# Shaping an antibody against a HicA family toxin

The target is a HicA family toxin from a type II toxin-antitoxin system. Its site combines a helical face, rich in arginine and lysine, with neighbouring loops.

Target sequence: MPKLGPISLRVFIARMKKFGFAGPHQEGKHPYMVKETVTLTVPNPHDGEISQDLLIRLLRQAGITRAEWMNWEG

The binder is an antibody Fv, with VH and VL each numbered sequentially.

Starting design: VH: QVQLVQSGAEVKKPGSSVKVSCKASGYTFSSNFIHWVRQAPGQGLEWMGEIIPSKGLTDYNQRFKGRVTITADESTSTAYMELSSLRSEDTAVYYCARPTEKSDLSLAIWGQGTLVTVSS VL: DIVMTQTPLSLSVTPGQPASISCRSSQSLEDSIEDSGLHWYLQKPGQSPQLLIYEISNRASGVPDRFSGSGSGTDFTLKISRVEAEDVGVYYCMQSAGRTITFGQGTKLEIK

Predicted structure:
């Protein structure tokens, strides 16, 4: 079972696409990804990694549970 | 139909910089990554870094941090890799590469390579 | 960084015979959320690398079905069921699950 830990921006974006998000798109200061009515600002992580804390916040904004993200059915 | 075409070979002196271009032609200079990979003569492949062209979002192999700058110009569908403070060990063929929509994490399309020779 | 170790580093094969190349990662790719970030490339003499297999087992467009990939965790294998003369070159595995993308050191395949 993979752990919820730091991930690269590349892996984060690839995983978000598997959840049906499109993008990244650029129309303002920050790129974003979108699925239906949900819009998620793509982070610009320091040193190229998304920390666990930032990832938790991003998943909450995206409406993705930790179980869904980890592909864990319980 | 999608191609990555790189700038021509360069000969450089130690301590100088080189900037290699990579022009995408075909359907999409996408919001997907463009990667840079190098190969010293007779050696294996070494990833240098990546960029999302639409925002200039980059990540670099820590080995090159401080010497490599990757940029992109959406209006010309061109990515660039600049390597500064060149050493003889930087002599290599430099490739750009990108994924396709089928796999965001693979390097499916490669440029033809640009030989950079660093010599006194 | 995740170190990718290929074995063998050199392989001499009679045409028509099978070949197998192993790639081992220094840490399980299952520790990454994207555990299928393992790919195989062929670099023919004088050419750029070309994608053969992406995400462990998927053949890239135009790649013959005699090429197959498998594995999980730390152990991955590329198999060629019947080696042909056009298969000559250096084979690389690559992982893109980690922050730093890394390649194996390469396996040179020759025809005998």
């Amino acid at each position: 079972m993979p752990k919820l830990g730091p991930i690269s921006l590349r892996v984060f974006i690839a995983r978000m696409k598997k959840f049906g998000f499109a993008g990244p798109h650029q129309e303002g200061k920050h790129p974003y990804m979108v699925k239906e009515t949900v819009t998620l600002t793509v982070p610009n992580p320091h040193d190229g990694e998304i920390s666990q804390d930032l990832l938790i916040r991003l998943l909450r904004q995206a409406g993705i549970t930790r179980a869904e993200w980890m592909n864990w059915e319980g | 139909q999608v191609q990555l075409v790189q700038s021509g070979a360069e000969v450089k002196k130690p301590g100088s910089s080189v900037k290699v271009s990579c022009k995408a032609s075909g359907y999409t200079f996408s919001s997907n990554f463009i990667h840079w990979v190098r190969q010293a003569p007779g050696q294996g492949l070494e990833w240098m870094g990546e960029i999302i062209p639409s925002k200039g979002l980059t990540d670099y192999n820590q080995r090159f941090k401080g010497r490599v700058t990757i940029t992109a110009d959406e209006s010309t569908s061109t990515a660039y890799m600049e390597l500064s403070s060149l050493r003889s060990e930087d002599t290599a063929v430099y490739y750009c590469a990108r994924p396709t929509e089928k796999s965001d994490l693979s390097l499916a399309i490669w440029g033809q390579g640009t030989l950079v020779t660093v010599s006194s | 960084d995740i170190v990718m170790t290929q074995t063998p580093l050199s392989l001499s094969v009679t045409p028509g015979q099978p070949a197998s190349i192993s790639c081992r990662s220094s840490q399980s790719l299952e520790d990454s959320i994207e555990d299928s970030g393992l790919h195989w490339y062929l670099q023919k003499p004088g050419q750029s690398p070309q994608l053969l297999i992406y995400e462990i087992s998927n053949r890239a467009s135009g790649v013959p079905d005699r090429f197959s990939g498998s594995g999980s965790g730390t152990d991955f294998t590329l198999k060629i069921s019947r080696v042909e003369a056009e298969d000559v070159g250096v084979y690389y595995c690559m992982q893109s699950a980690g922050r730093t993308i890394t390649f194996g050191q390469g396996t040179k395949l020759e025809i005998k």

All structures and outcomes here are computational predictions, not assay results. Each round alters the working design, the best so far. Binder residues are labelled VH or VL; unlabelled residues are the target's.

## 1. VH E50Y

VH Glu50, in CDR-H2, lies against Arg10 and forms a salt bridge with it. Does the tyrosine variant gain or lose affinity?

Result: It loses much of its predicted affinity and is set aside. No reliable binding pose emerges, probably because tyrosine cannot balance the arginine's charge.

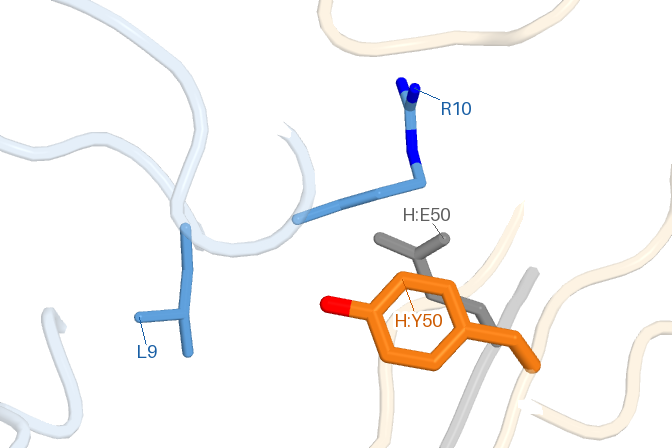
VH E50Y, with the old side chain gray, the new one orange, and target residues Leu9 and Arg10 blue. In every panel, a dashed line is a polar contact in that particular model; the text goes by what most predictions agree on, which may be fewer bonds.

## 2. VL R99T

VL Arg99, in CDR-L3, rests on Asp47, Gly48 and Glu49. It hydrogen-bonds to the Asp47 backbone and, through its own backbone, to Arg10. Is the threonine variant worse at binding?

Result: Yes, it is predicted to be far worse. Its placement is uncertain, but short, neutral threonine likely cannot reach this acidic loop.

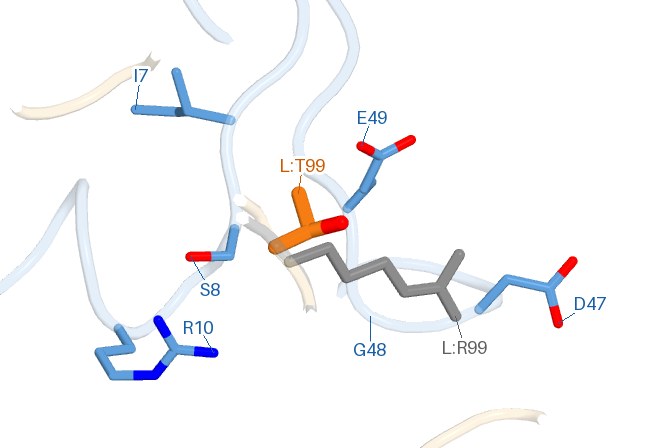
VL R99T, overlaid on the earlier pose, near Arg10, Asp47, Gly48 and Glu49.

## 3. VH I52F

VH Ile52, in CDR-H2, only grazes Leu9, Ile13 and Pro24. Would phenylalanine be a gain or a loss?

Result: A predicted gain, and it joins the working design. The ring packs against Ile13, Pro24 and Pro31, apparently filling a hydrophobic patch more fully. Nearby, VH Ser54 gains a hydrogen bond to Gln26, while VH Leu57 loses contact with Pro31.

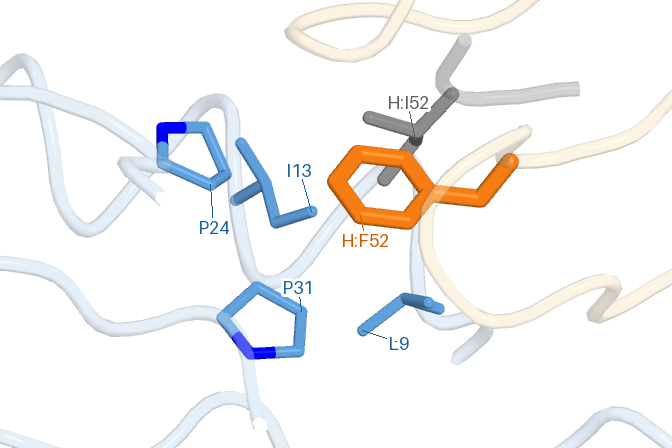
VH I52F beside Leu9, Ile13, Pro24 and Pro31.

## 4. VL I33Y

VL Ile33, in CDR-L1, contacts Arg15, Trp69 and Met70, and its backbone hydrogen-bonds to Arg15. Does tyrosine raise or lower affinity?

Result: Neither; predicted affinity is about the same, and isoleucine stays. Tyrosine keeps those contacts, touches Gly5 and Ile7, and hydrogen-bonds to the Gly5 backbone. The additions bring no evident benefit.

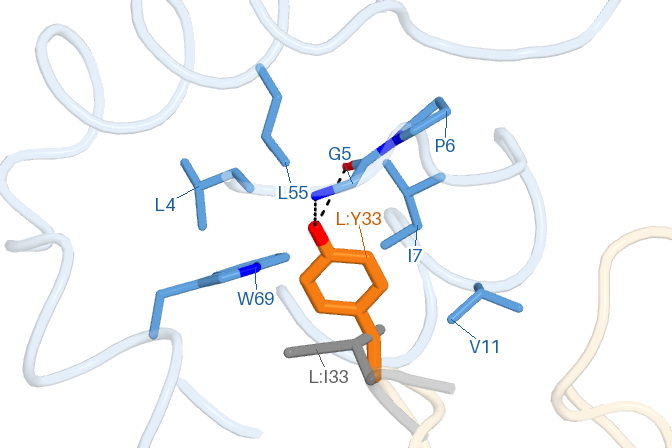
VL I33Y near Gly5, Ile7 and Trp69.

## 5. VH E50W

VH Glu50 pairs its negative charge with Arg10. Does tryptophan here bind worse than the working design?

Result: Yes, far worse in the prediction, with no dependable pose. As with tyrosine, the likely causes are the missing salt bridge and a bulky ring beside Arg10.

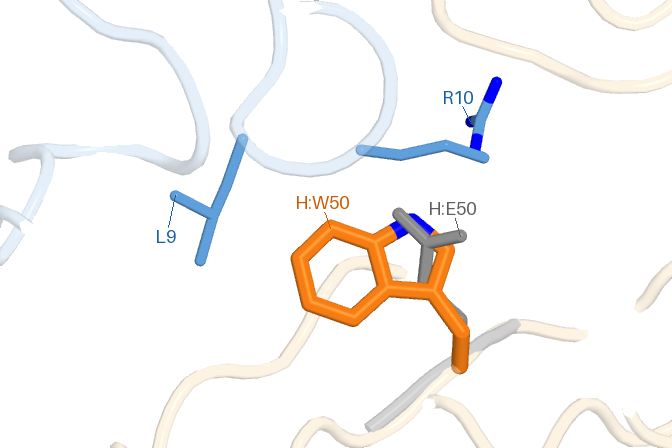
VH E50W, overlaid on the earlier pose, near Leu9 and Arg10.

## 6. VL I33L

VL Ile33 sits against Arg15, Trp69 and Met70. Would its isomer leucine be a gain or a loss?

Result: Neither one; computed binding is similar, so isoleucine remains. Leucine preserves the packing and the backbone bond to Arg15. Together with tyrosine, it suggests that this position accepts varied hydrophobic shapes.

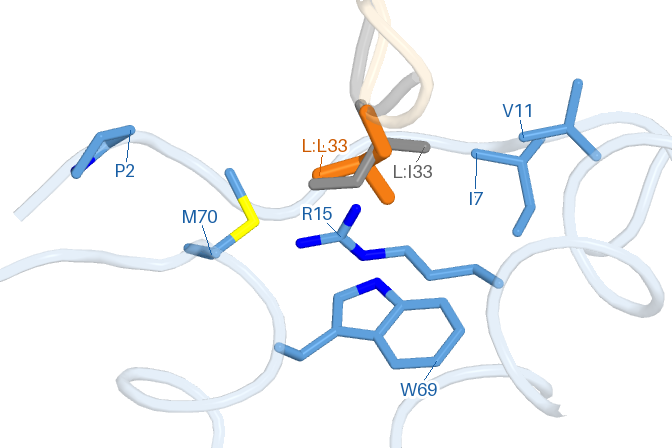
VL I33L near Arg15, Trp69 and Met70.

## 7. VL S96W

VL Ser96, in CDR-L3, hydrogen-bonds to Arg10 through its backbone. Does the tryptophan variant gain or lose affinity?

Result: Predicted affinity falls sharply, and the complex cannot be modelled with confidence. A backbone bond needs no particular side chain, but one this large may crowd the loop out of position.

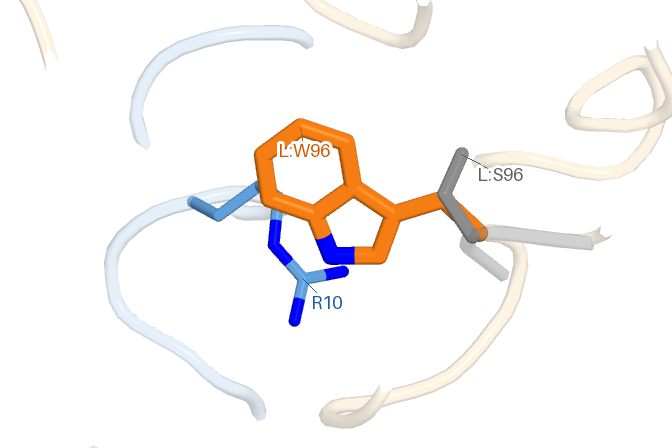
VL S96W, overlaid on the earlier pose, beside Arg10.

## 8. VH D59Q

VH Asp59, in CDR-H2, rests against Gly48. Is the glutamine variant a worse binder?

Result: No, it is predicted to be about equivalent, and aspartate stays. Glutamine only brushes Asp47, Gly48 and Glu49, while VL Ile33 loses its bond to Arg15 and its packing with Trp69 and Met70. The contacts do not explain why the outcome holds steady.

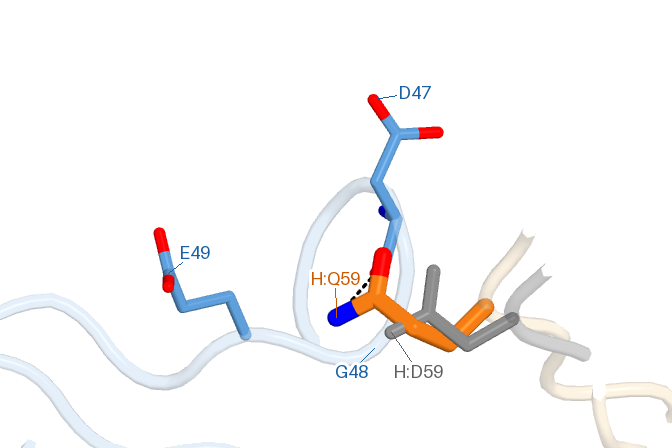
VH D59Q beside Asp47, Gly48 and Glu49.

## 9. VL E55R

VL Glu55, in CDR-L2, forms a salt bridge with Lys18. Would arginine help or hurt binding?

Result: It hurts predicted binding, so glutamate stays. Arginine puts a positive charge near Lys18, probably turning attraction into repulsion. VH Asp104 also loses its packing with Ala14 and Lys17, as does VL Glu34 with Val11.

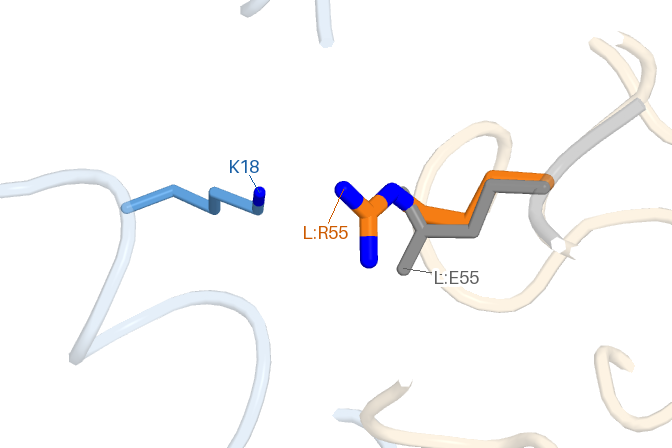
VL E55R beside Lys18.

## 10. VH L105E

VH Leu105, in CDR-H3, lies across Arg10, Val11 and Ala14. Does glutamate strengthen or weaken affinity?

Result: It greatly weakens predicted affinity, leaving no trustworthy pose. Although the helix is basic, this patch is largely nonpolar, and burying a charge there is likely costly.

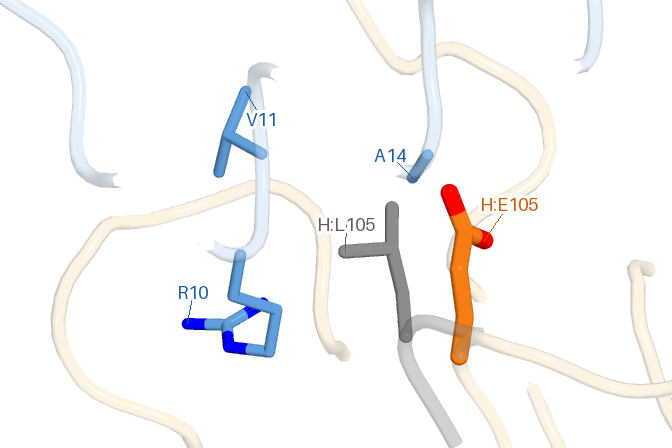
VH L105E near Arg10, Val11 and Ala14.

## 11. VL I101D

VL Ile101, in CDR-L3, presses against Arg10. Is the aspartate variant worse at binding?

Result: Yes, it is computed to be far worse, and its pose is unresolved. Arg10 apparently needs a nonpolar wall here more than another acidic partner.

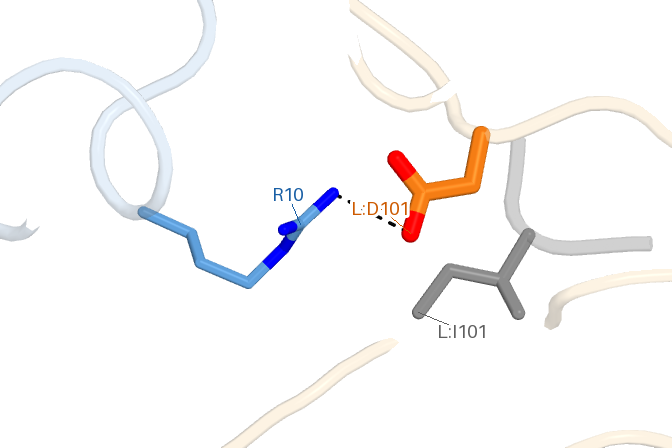
VL I101D beside Arg10.

## 12. VH E50Y

VH Glu50 still forms its salt bridge with Arg10. With VH Phe52 now present, would tyrosine be a gain or a loss?

Result: A large predicted loss, again without a reliable pose. Better packing nearby does not seem to make up for the missing charge pair.

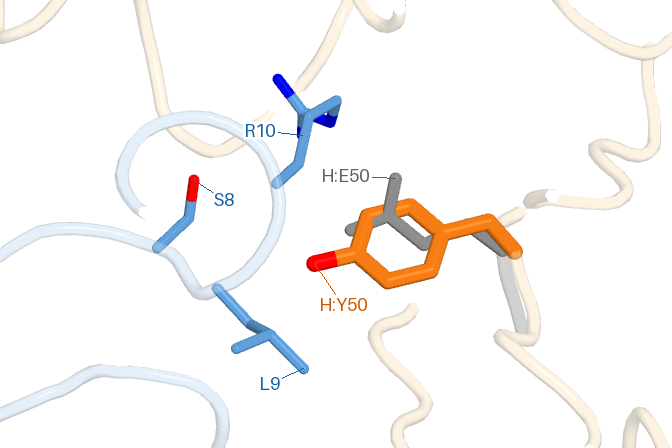
VH E50Y, overlaid on the earlier pose, near Ser8, Leu9 and Arg10.

## 13. VL S32Y

VL Ser32, in CDR-L1, makes only glancing contact with Pro2. Does the tyrosine variant gain or lose affinity?

Result: It gains predicted affinity and becomes the working design. Tyrosine also just skims Pro2, so the contacts leave the improvement unexplained.

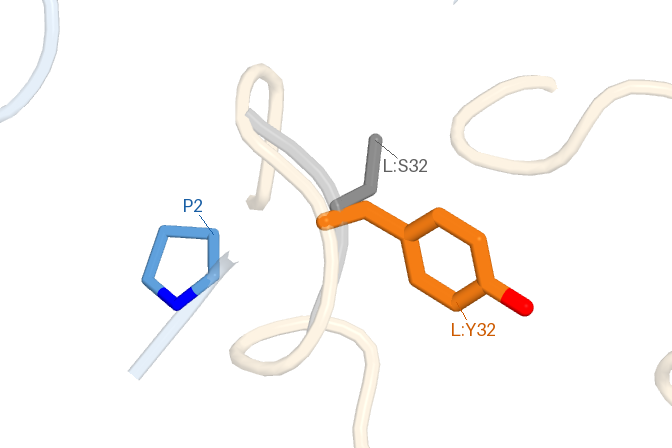
VL S32Y beside Pro2.

## 14. VH F52V

VH Phe52 now rests on Pro24 and Pro31. Is valine worse for binding?

Result: Yes, far worse by prediction, and no convincing pose forms. Valine is smaller even than the original isoleucine and probably leaves the hydrophobic patch unfilled.

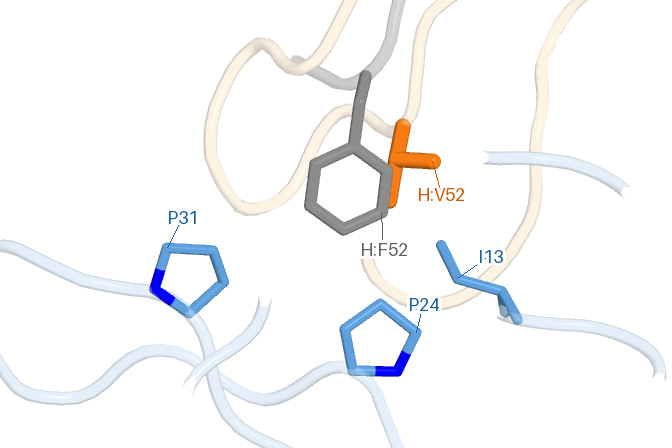
VH F52V near Ile13, Pro24 and Pro31.

## 15. VL E34W

VL Glu34, in CDR-L1, contacts Val11 and forms salt bridges with Arg15 and Lys18. Would tryptophan be a gain or a loss?

Result: A large predicted loss. The ring lies against Ala14, Arg15 and Lys18 but cannot form salt bridges, and VL Glu55 loses its own bridge to Lys18. Packing seems a poor replacement for charge pairing here.

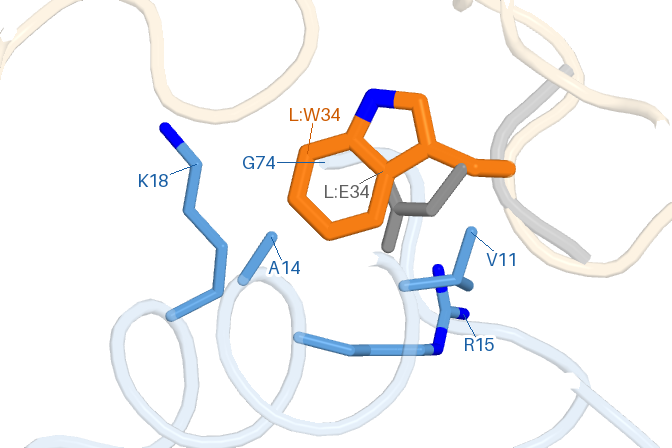
VL E34W near Val11, Ala14, Arg15 and Lys18.

## 16. VH L57I

VH Leu57, in CDR-H2, touches Leu9 and Asn44. Does isoleucine raise or lower affinity?

Result: It raises predicted affinity, and the substitution is kept. Isoleucine retains those contacts and adds Pro45, perhaps because its branching fits this loop better.

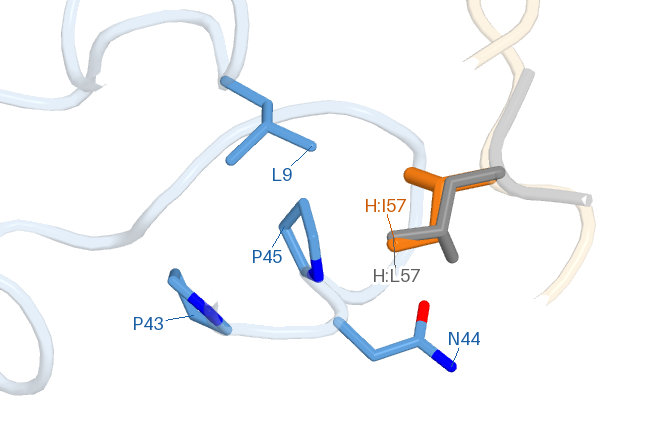
VH L57I near Leu9, Asn44 and Pro45.

## What this target wants

The best design carries VH I52F/L57I and VL S32Y. It is predicted to bind far better than the starting design, with a confidently modelled interface.

Final design: VH: QVQLVQSGAEVKKPGSSVKVSCKASGYTFSSNFIHWVRQAPGQGLEWMGEIFPSKGITDYNQRFKGRVTITADESTSTAYMELSSLRSEDTAVYYCARPTEKSDLSLAIWGQGTLVTVSS VL: DIVMTQTPLSLSVTPGQPASISCRSSQSLEDYIEDSGLHWYLQKPGQSPQLLIYEISNRASGVPDRFSGSGSGTDFTLKISRVEAEDVGVYYCMQSAGRTITFGQGTKLEIK

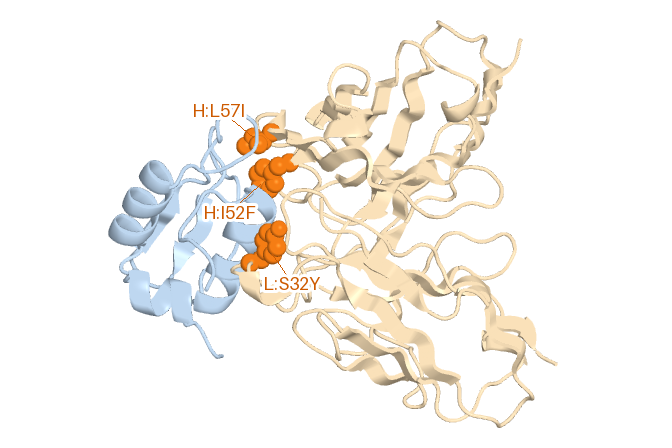
The final complex, with the target pale blue, the binder pale orange, and the VH I52F/L57I and VL S32Y side chains as orange spheres.

The predictions favor a binder that encloses Arg10. VH Glu50 supplies the opposite charge, the backbones of VL Ser96, VL Gly98 and VL Arg99 supply hydrogen bonds, and VH Leu105 and VL Ile101 form nonpolar walls. Farther out, they favor acids at VL 34 and VL 55 facing the basic helix, and arginine at VL 99 along the acidic loop.

For packing, they favor phenylalanine at VH 52 and isoleucine at VH 57. Tyrosine is preferred at VL 32 for unclear reasons, while VL 33 and VH 59 tolerate the substitutions tried.

The predictions argue against bulky rings at VH 50, VL 34 or VL 96, small side chains at VH 52 or VL 99, a positive charge facing Lys18, and acids in place of the nonpolar walls around Arg10.